# Shaping a nanobody against a bacterial PsbP-domain protein

The target is a bacterial PsbP C-terminal domain-containing protein, possibly just one domain of it. Its site combines strands, helices and glycine-rich loops, with hydrophobic side chains among lysines and arginines.

Target sequence: MKRTIAALLCMMLGTGCATAYSLVEPRRAPIGDLYTVEPQIPWSAAKAGKMELWTVDGPALQAIRFINGLTDGDALFGGRDKEKRPKFRKAMTPTEIMEFVVDSLASSGLQKVEATNLRPEPFGDVPGFRFEMRFVYGGGLEGQGLVVGAVAKEKLYLIMYTGARAHYYAKHEEDVERLVRSVRMQ

Starting nanobody: QVQLVESGGGSAQPGGSLRLSCAVSGSIFFLYSMGWFRQAPGKQRELVARIDSFSGFTNYADSVKGRFTISRDNGWNTVYLQSNSLKPEDSAVYYCNVAWEGSSSLESYDYWGQGTQVTVSS

Predicted structure:
Amino acid sequence: MKRTIAALLCMMLGTGCATAYSLVEPRRAPIGDLYTVEPQIPWSAAKAGKMELWTVDGPALQAIRFINGLTDGDALFGGRDKEKRPKFRKAMTPTEIMEFVVDSLASSGLQKVEATNLRPEPFGDVPGFRFEMRFVYGGGLEGQGLVVGAVAKEKLYLIMYTGARAHYYAKHEEDVERLVRSVRMQ
Amino acid sequence: QVQLVESGGGSAQPGGSLRLSCAVSGSIFFLYSMGWFRQAPGKQRELVARIDSFSGFTNYADSVKGRFTISRDNGWNTVYLQSNSLKPEDSAVYYCNVAWEGSSSLESYDYWGQGTQVTVSS
Repeated sequence: MKRTIAALLCMMLGTGCATAYSLVEPRRAPIGDLYTVEPQIPWSAAKAGKMELWTVDGPALQAIRFINGLTDGDALFGGRDKEKRPKFRKAMTPTEIMEFVVDSLASSGLQKVEATNLRPEPFGDVPGFRFEMRFVYGGGLEGQGLVVGAVAKEKLYLIMYTGARAHYYAKHEEDVERLVRSVRMQ
Repeated sequence: QVQLVESGGGSAQPGGSLRLSCAVSGSIFFLYSMGWFRQAPGKQRELVARIDSFSGFTNYADSVKGRFTISRDNGWNTVYLQSNSLKPEDSAVYYCNVAWEGSSSLESYDYWGQGTQVTVSS
């Protein structure tokens, strides 16, 4: 399997110069120990903690973020102001989860974060939810997002797709929609 | 392991320019922020510039506003500091930093490079 997406990475002799990304081939892939998804195109992936990020054009332009099970009291993102970060509560309703996501994005520095069209949507075989977002990046670039997710066994699972509203979000939107529908819980 | 490697330092004349680069290895580039700090002999390390990972919002020390520009590539593997209109006061060791904190409260830490010297003639 030689469909490598890695750019020119390492010119140094004898030193490990590792890409920040690894290849996700367009076949069923695990997301942590929790569920699987089936991408239709290759993605570049990076992992840190309970979050995994996939991108084709670079996360400055578009990215999928997989949240691998937040527990009660967890923040969605890290940050400098730990006391002011929103925290997940296991009893949150979908409306409260949407507000938690919006507040978390605003506290991360995104501007004018708005969510719309919250509705039920299965997450694999678990009852879940879906909503859409608009926002502005720090430099004034308009952004767009899709969030799907569920609470299962008192943990929050999210798939969050974001990108620049002009071109890059739409470029892979259909691939992301198919990916979201492919979720299977393990 | 996460590693940060700075490059692009050296000597400059007053009014000159240098472009610093920080190559990030490992999977931390989507952390909360990436930045540049500096430390002159006998002084405390101070923020120079920072860019937030998700939002792309930038922040600069007052002493460098309008002269220095922080940026990164689309893949967030490299952070740059374009340092224009250099002054002798800008002489210091410059350090790249990325801040990482997962979605869990169990893990939070910062990563630092080894530093690159910038020397501006007086």

Numbering runs sequentially along each chain, without an antibody scheme. All structures and binding outcomes here are computed, not measured. Each mutant is compared with the baseline, the best design so far.

## First contacts of the binding loops

Could S to K at position 33, with F to Y at position 54, weaken binding? Binder S33 grazes target R80, while F54 nestles against target R65, F77, L105, L110, M160 and T162. Yes, predicted binding falls sharply. No reliable pose emerges, and neither change can be blamed separately.

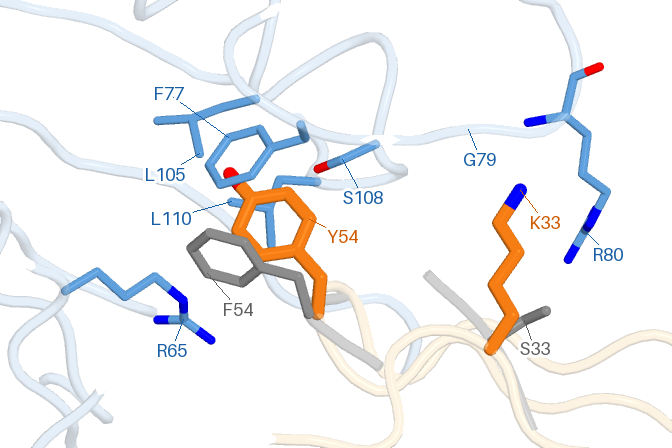
Changes to K33 and Y54 overlaid on the earlier pose near target F77, R80 and L105, with old side chains gray, new ones orange and target residues blue. In every panel, a dashed line is a polar contact in that particular model; the text follows the consensus of the predictions, so the two can differ.

Does a mutant with Y to V at position 32 and E to S at position 101 bind less or more avidly? Binder Y32 lies along target G78, G79 and R80, and E101 forms a salt bridge with target K82. Far less avidly, by prediction. Its placement is uncertain, but losing the ring, the negative charge or both may loosen the hold on this basic stretch.

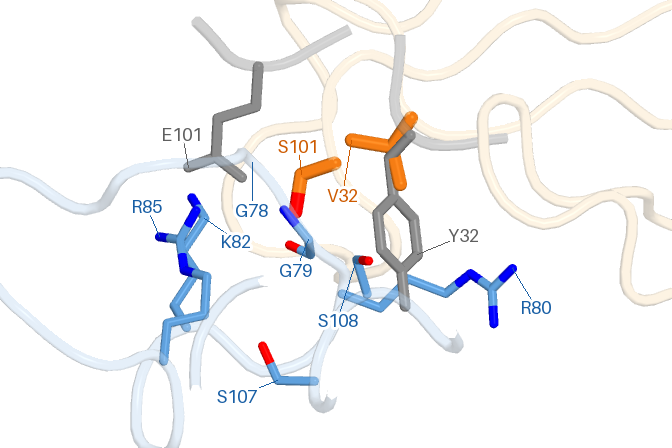
Changes to V32 and S101 overlaid on the earlier pose near target G79, R80 and K82.

Could S to K at position 55 boost binding? Binder S55 touches target G109 and L110, and its backbone hydrogen-bonds to that of G138. No, a large drop is predicted, with no convincing pose. Lysine may be too long to fit against these loops.

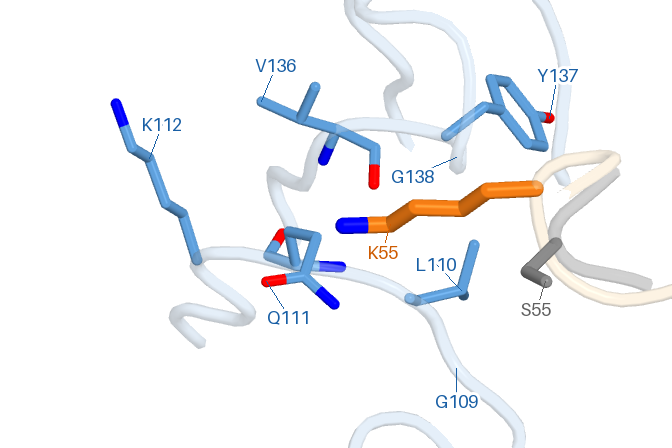
The change to K55 overlaid on the earlier pose near target G109, L110 and G138.

## The target's strands and neighboring loops

Is F to L at position 30, with S to Q at position 103, an upgrade? Binder F30 covers target strand residues A46, K47, A48 and L53, while S103 only skims target K50, L70, D74 and A75. Yes, it is a predicted upgrade, and both changes enter the baseline.

L30 keeps just the packing against L53. Q103 hydrogen-bonds to the target backbone at K50 and L76, rests against K50, A75 and F77, and pairs its own backbone with that of A75. Binder F57 also picks up target G109 and Q111. Glutamine's longer polar reach plausibly helps, though its effect cannot be separated from leucine's.

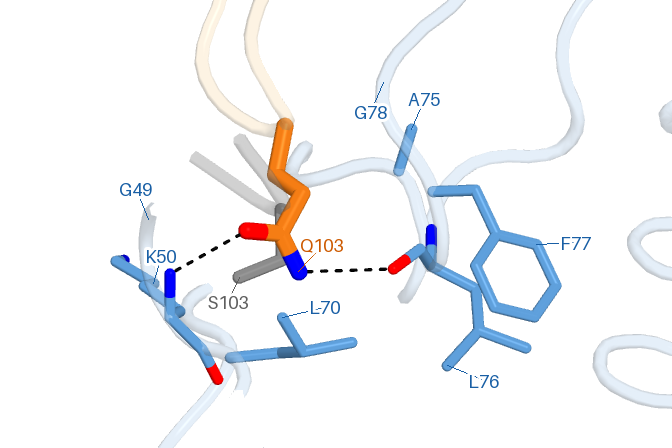
The change to Q103 beside target K50, A75, L76 and F77.

## Where CDR2 and CDR3 meet the target

Could S to N at position 55, with S to P at position 104, weaken the interaction? Binder S55 now also hydrogen-bonds to the backbone of target S108, and S104 brushes target D74. Yes, it is expected to weaken greatly, and no dependable pose appears. Asparagine may crowd serine's niche, or proline may distort CDR3.

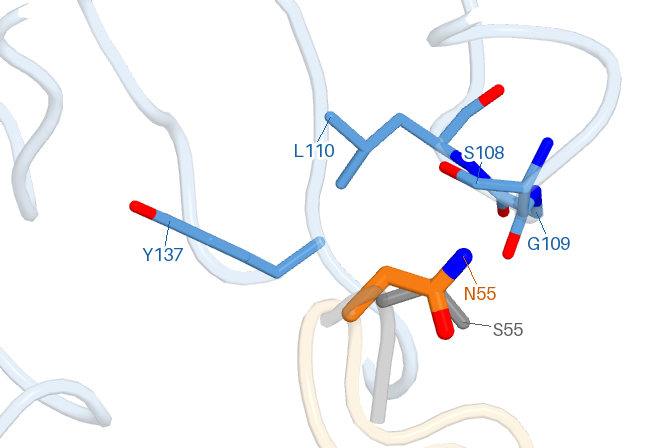
The change to N55 overlaid on the earlier pose near target S108, G109 and L110.

Does G to Q at position 56 make binding looser or tighter? Binder G56 hardly reaches target G138. Predicted binding is about level, so the baseline stays. Q56 leans on target A60 and hydrogen-bonds to its backbone. Binder F54 gains target M160 and W100 gains G79, but F57 loses G109 and Q111, so the effects may cancel.

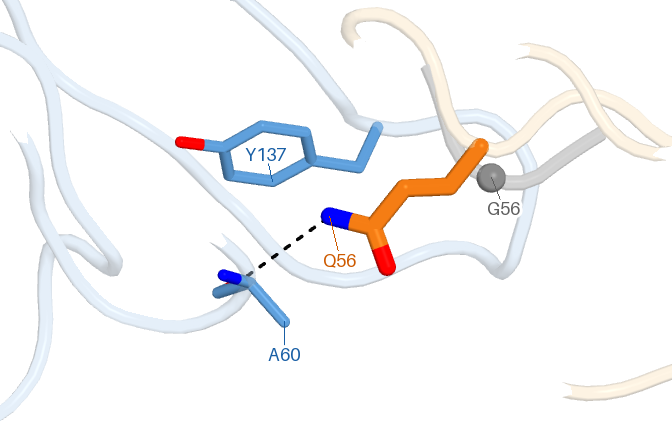
The change to Q56 beside target A60 and Y137.

Could G to A at position 56, with E to D at position 101, strengthen binding? Binder G56 is near target G138, and E101 rests against target K82. No, computed binding is much weaker, with no settled pose. Aspartate keeps the charge but may lack the reach, and alanine could also contribute.

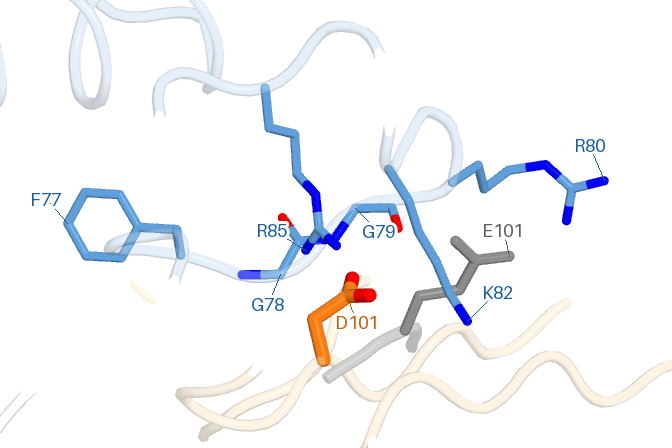
The change to D101 near target R80, K82 and R85.

Is F to N at position 54, with G to A at position 56, a step up? Binder F54 sits among target R65, F77, L105 and L110, while G56 makes little contact. No, it is a steep predicted step down. The mutant cannot be placed reliably, perhaps because a small amide poorly replaces a ring in this largely hydrophobic pocket. Alanine's share remains unknown.

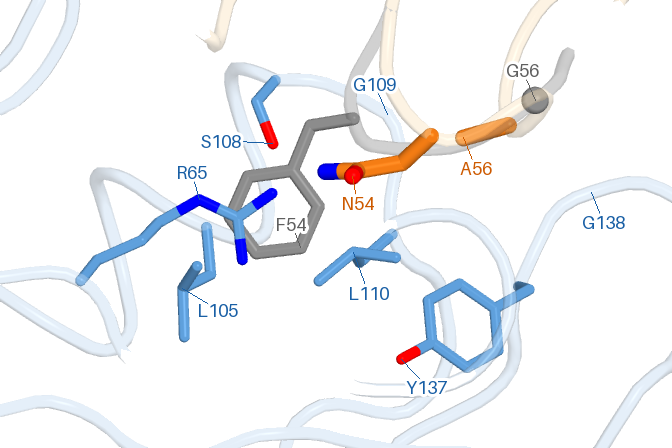
Changes to N54 and A56 overlaid on the earlier pose near target L105, L110 and G138.

Could E to K at position 101, with S to K at position 104, loosen the grip? Binder E101 meets target K82, and S104 lightly touches target D74. Yes, the modelled loss is large, and the pose is unresolved. The added positive charges may be repelled by target K82 and R85.

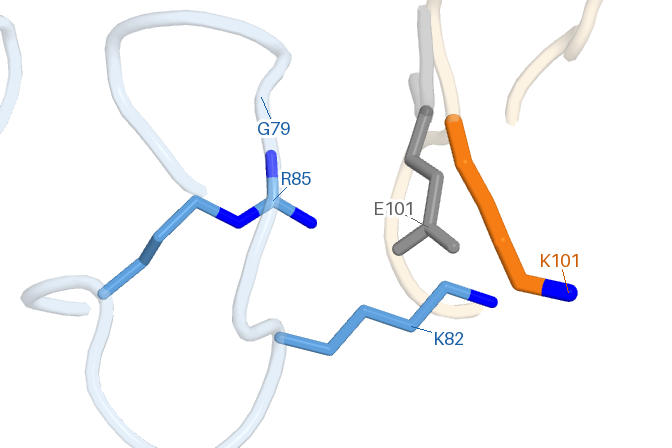
The change to K101 overlaid on the earlier pose near target G79, K82 and R85.

## The CDR2 pocket and its rim

Does F to Y at position 54, on its own, give weaker or stronger binding? The binder's ring lies against target R65, F77, L105 and L110. Much weaker, in the prediction, with no trustworthy pose. Tyrosine adds only a hydroxyl, which suggests the pocket lacks either room or a hydrogen-bond partner for it.

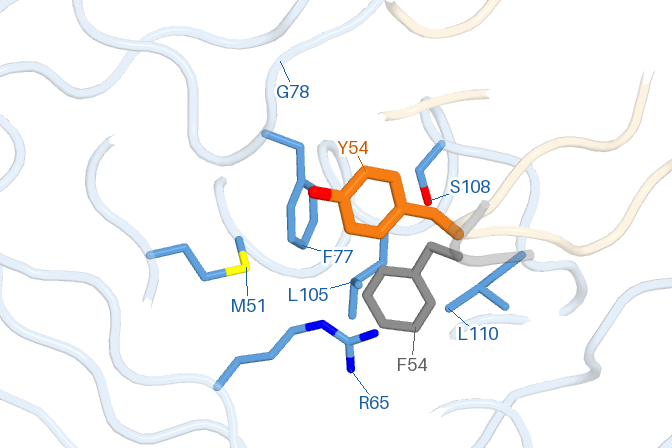
The change to Y54 overlaid on the earlier pose near target R65, F77, L105 and L110.

Could F to D at position 54 raise affinity? The binder's phenylalanine touches positively charged target R65 as well as hydrophobic neighbors. No, predicted affinity plunges, and no clear pose forms. Any attraction to arginine probably cannot repay lost packing and the cost of burying a charge.

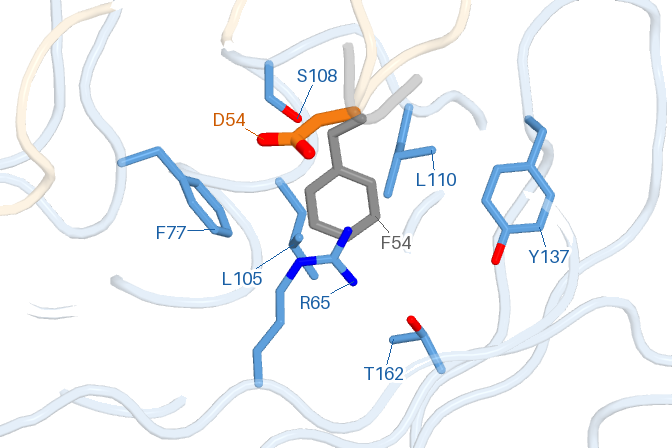
The change to D54 overlaid on the earlier pose near target R65, F77 and L105.

Is G to Q at position 56, with F to S at position 57, an improvement? Binder G56 grazes target G138, while F57 spreads over G109, Q111 and G138. Yes, predicted binding improves, and this mutant becomes the baseline.

Q56 again touches target A60 and bonds to its backbone, S57 hydrogen-bonds to the backbone of target G109, and binder W100 gains target G79. Since Q56 alone is about neutral, serine appears to make the difference, at least alongside Q56. A small hydrogen-bond donor may suit this loop better than a ring.

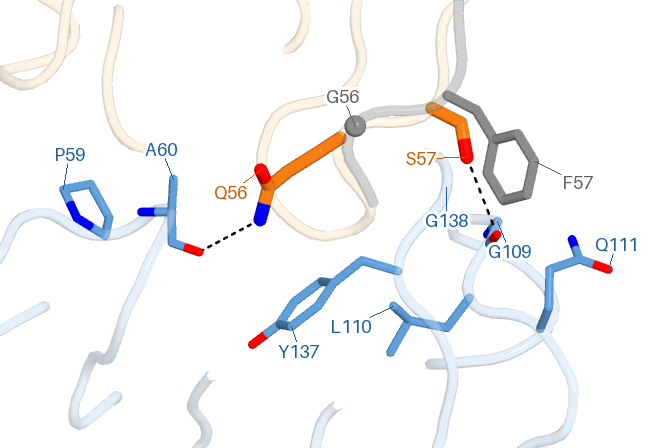
Changes to Q56 and S57 beside target A60, G109 and G138.

Could S to Y at position 55 weaken binding? Binder S55 tucks against target G109 and L110, with hydrogen bonds to the backbone at S108 and G138. Yes, severe weakening is predicted, without a credible pose. Tyrosine, lysine and asparagine are all larger than serine, which points to limited space.

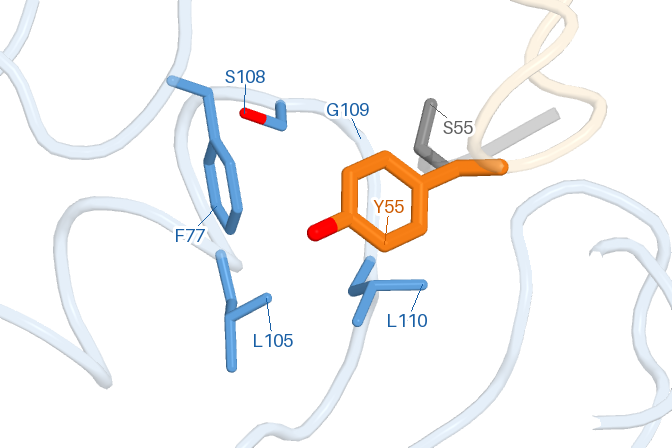
The change to Y55 near target S108, G109 and L110.

## Along the target's G78 and G79 loop

Does Y to H at position 32, with G to W at position 102, lower or raise avidity? Binder Y32 now merely brushes target A48, and the G102 backbone hydrogen-bonds to target R85. Predicted avidity is lower, so the baseline stands.

H32 bonds to the backbone of target G78 and touches G79, while W102 lies on target A48 and G49. The nanobody shifts: its S25 gains target A18 and its L30 gains A48 and M51, but L31 loses A48 and W100 leaves G78 and G79. The new contacts may not repay that displacement.

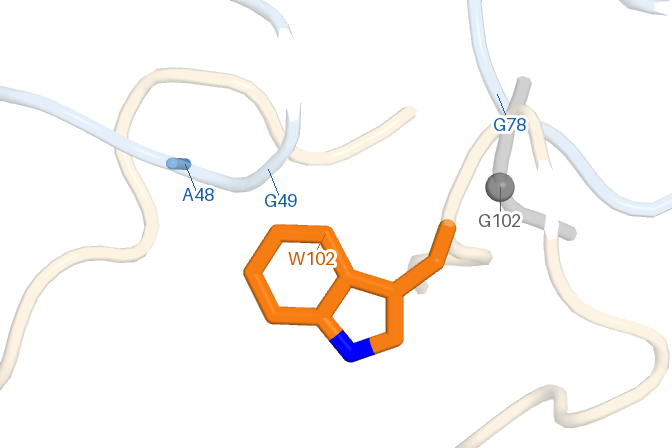
The change to W102 beside target A48, G49 and G78.

Could W to G at position 100 boost binding? Binder W100 presses against target G78 and G79. Yes, a large boost is predicted, and the change is kept.

G100 scarcely touches target G79 and R80. Elsewhere, binder F29 gains target Y21 and L30 gains K47 and A48, although Q56 loses its hydrogen bond to A60. Removing the bulky ring, or freeing the backbone, may let the nanobody seat better. A side chain that makes contacts is not necessarily helping.

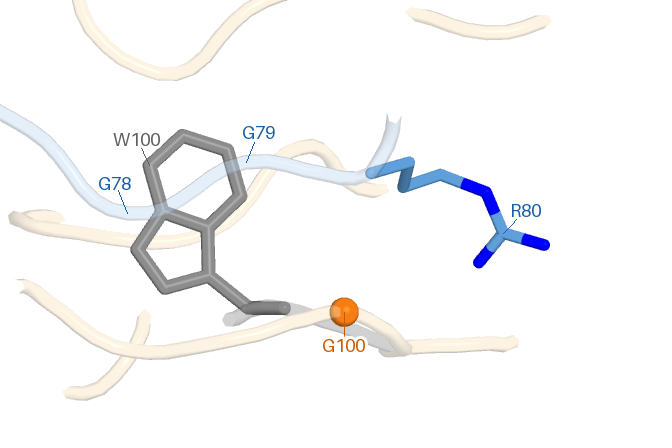
The change to G100 beside target G78, G79 and R80.

## The whole interface

The best design carries L30, Q56, S57, G100 and Q103, and is predicted to bind far better than the start, with a confidently modelled interface.

Final nanobody: QVQLVESGGGSAQPGGSLRLSCAVSGSIFLLYSMGWFRQAPGKQRELVARIDSFSQSTNYADSVKGRFTISRDNGWNTVYLQSNSLKPEDSAVYYCNVAGEGQSSLESYDYWGQGTQVTVSS

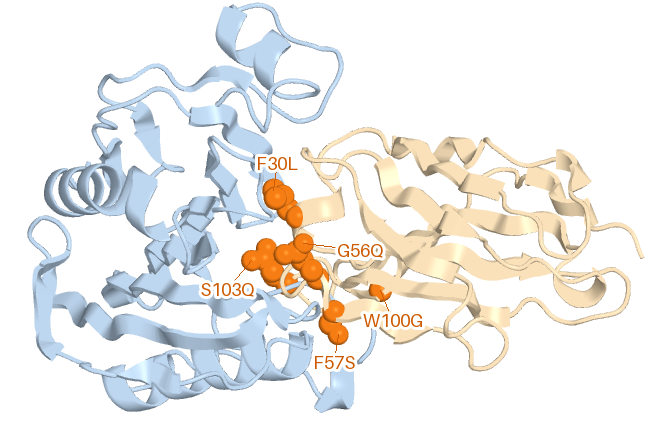
The final complex, with the target pale blue, the binder pale orange and changed side chains as orange spheres.

The predictions favor phenylalanine at binder position 54, in the pocket of target R65, F77, L105 and L110, and a small serine at 55 bonding to target backbone. They also favor keeping E101, which ends up in salt bridges with target K82 and R85, although it is never changed alone.

Around these anchors, the preferred choices are glycine at 100, Q56 with S57, and L30 with Q103, which respectively cover the target's strands and reach its loop backbone. The predictions argue against polar groups at 54, larger residues at 55 and tryptophan at 100. With less certainty about which change is responsible, they also discourage shortening E101, reversing its charge, or pairing H32 with W102.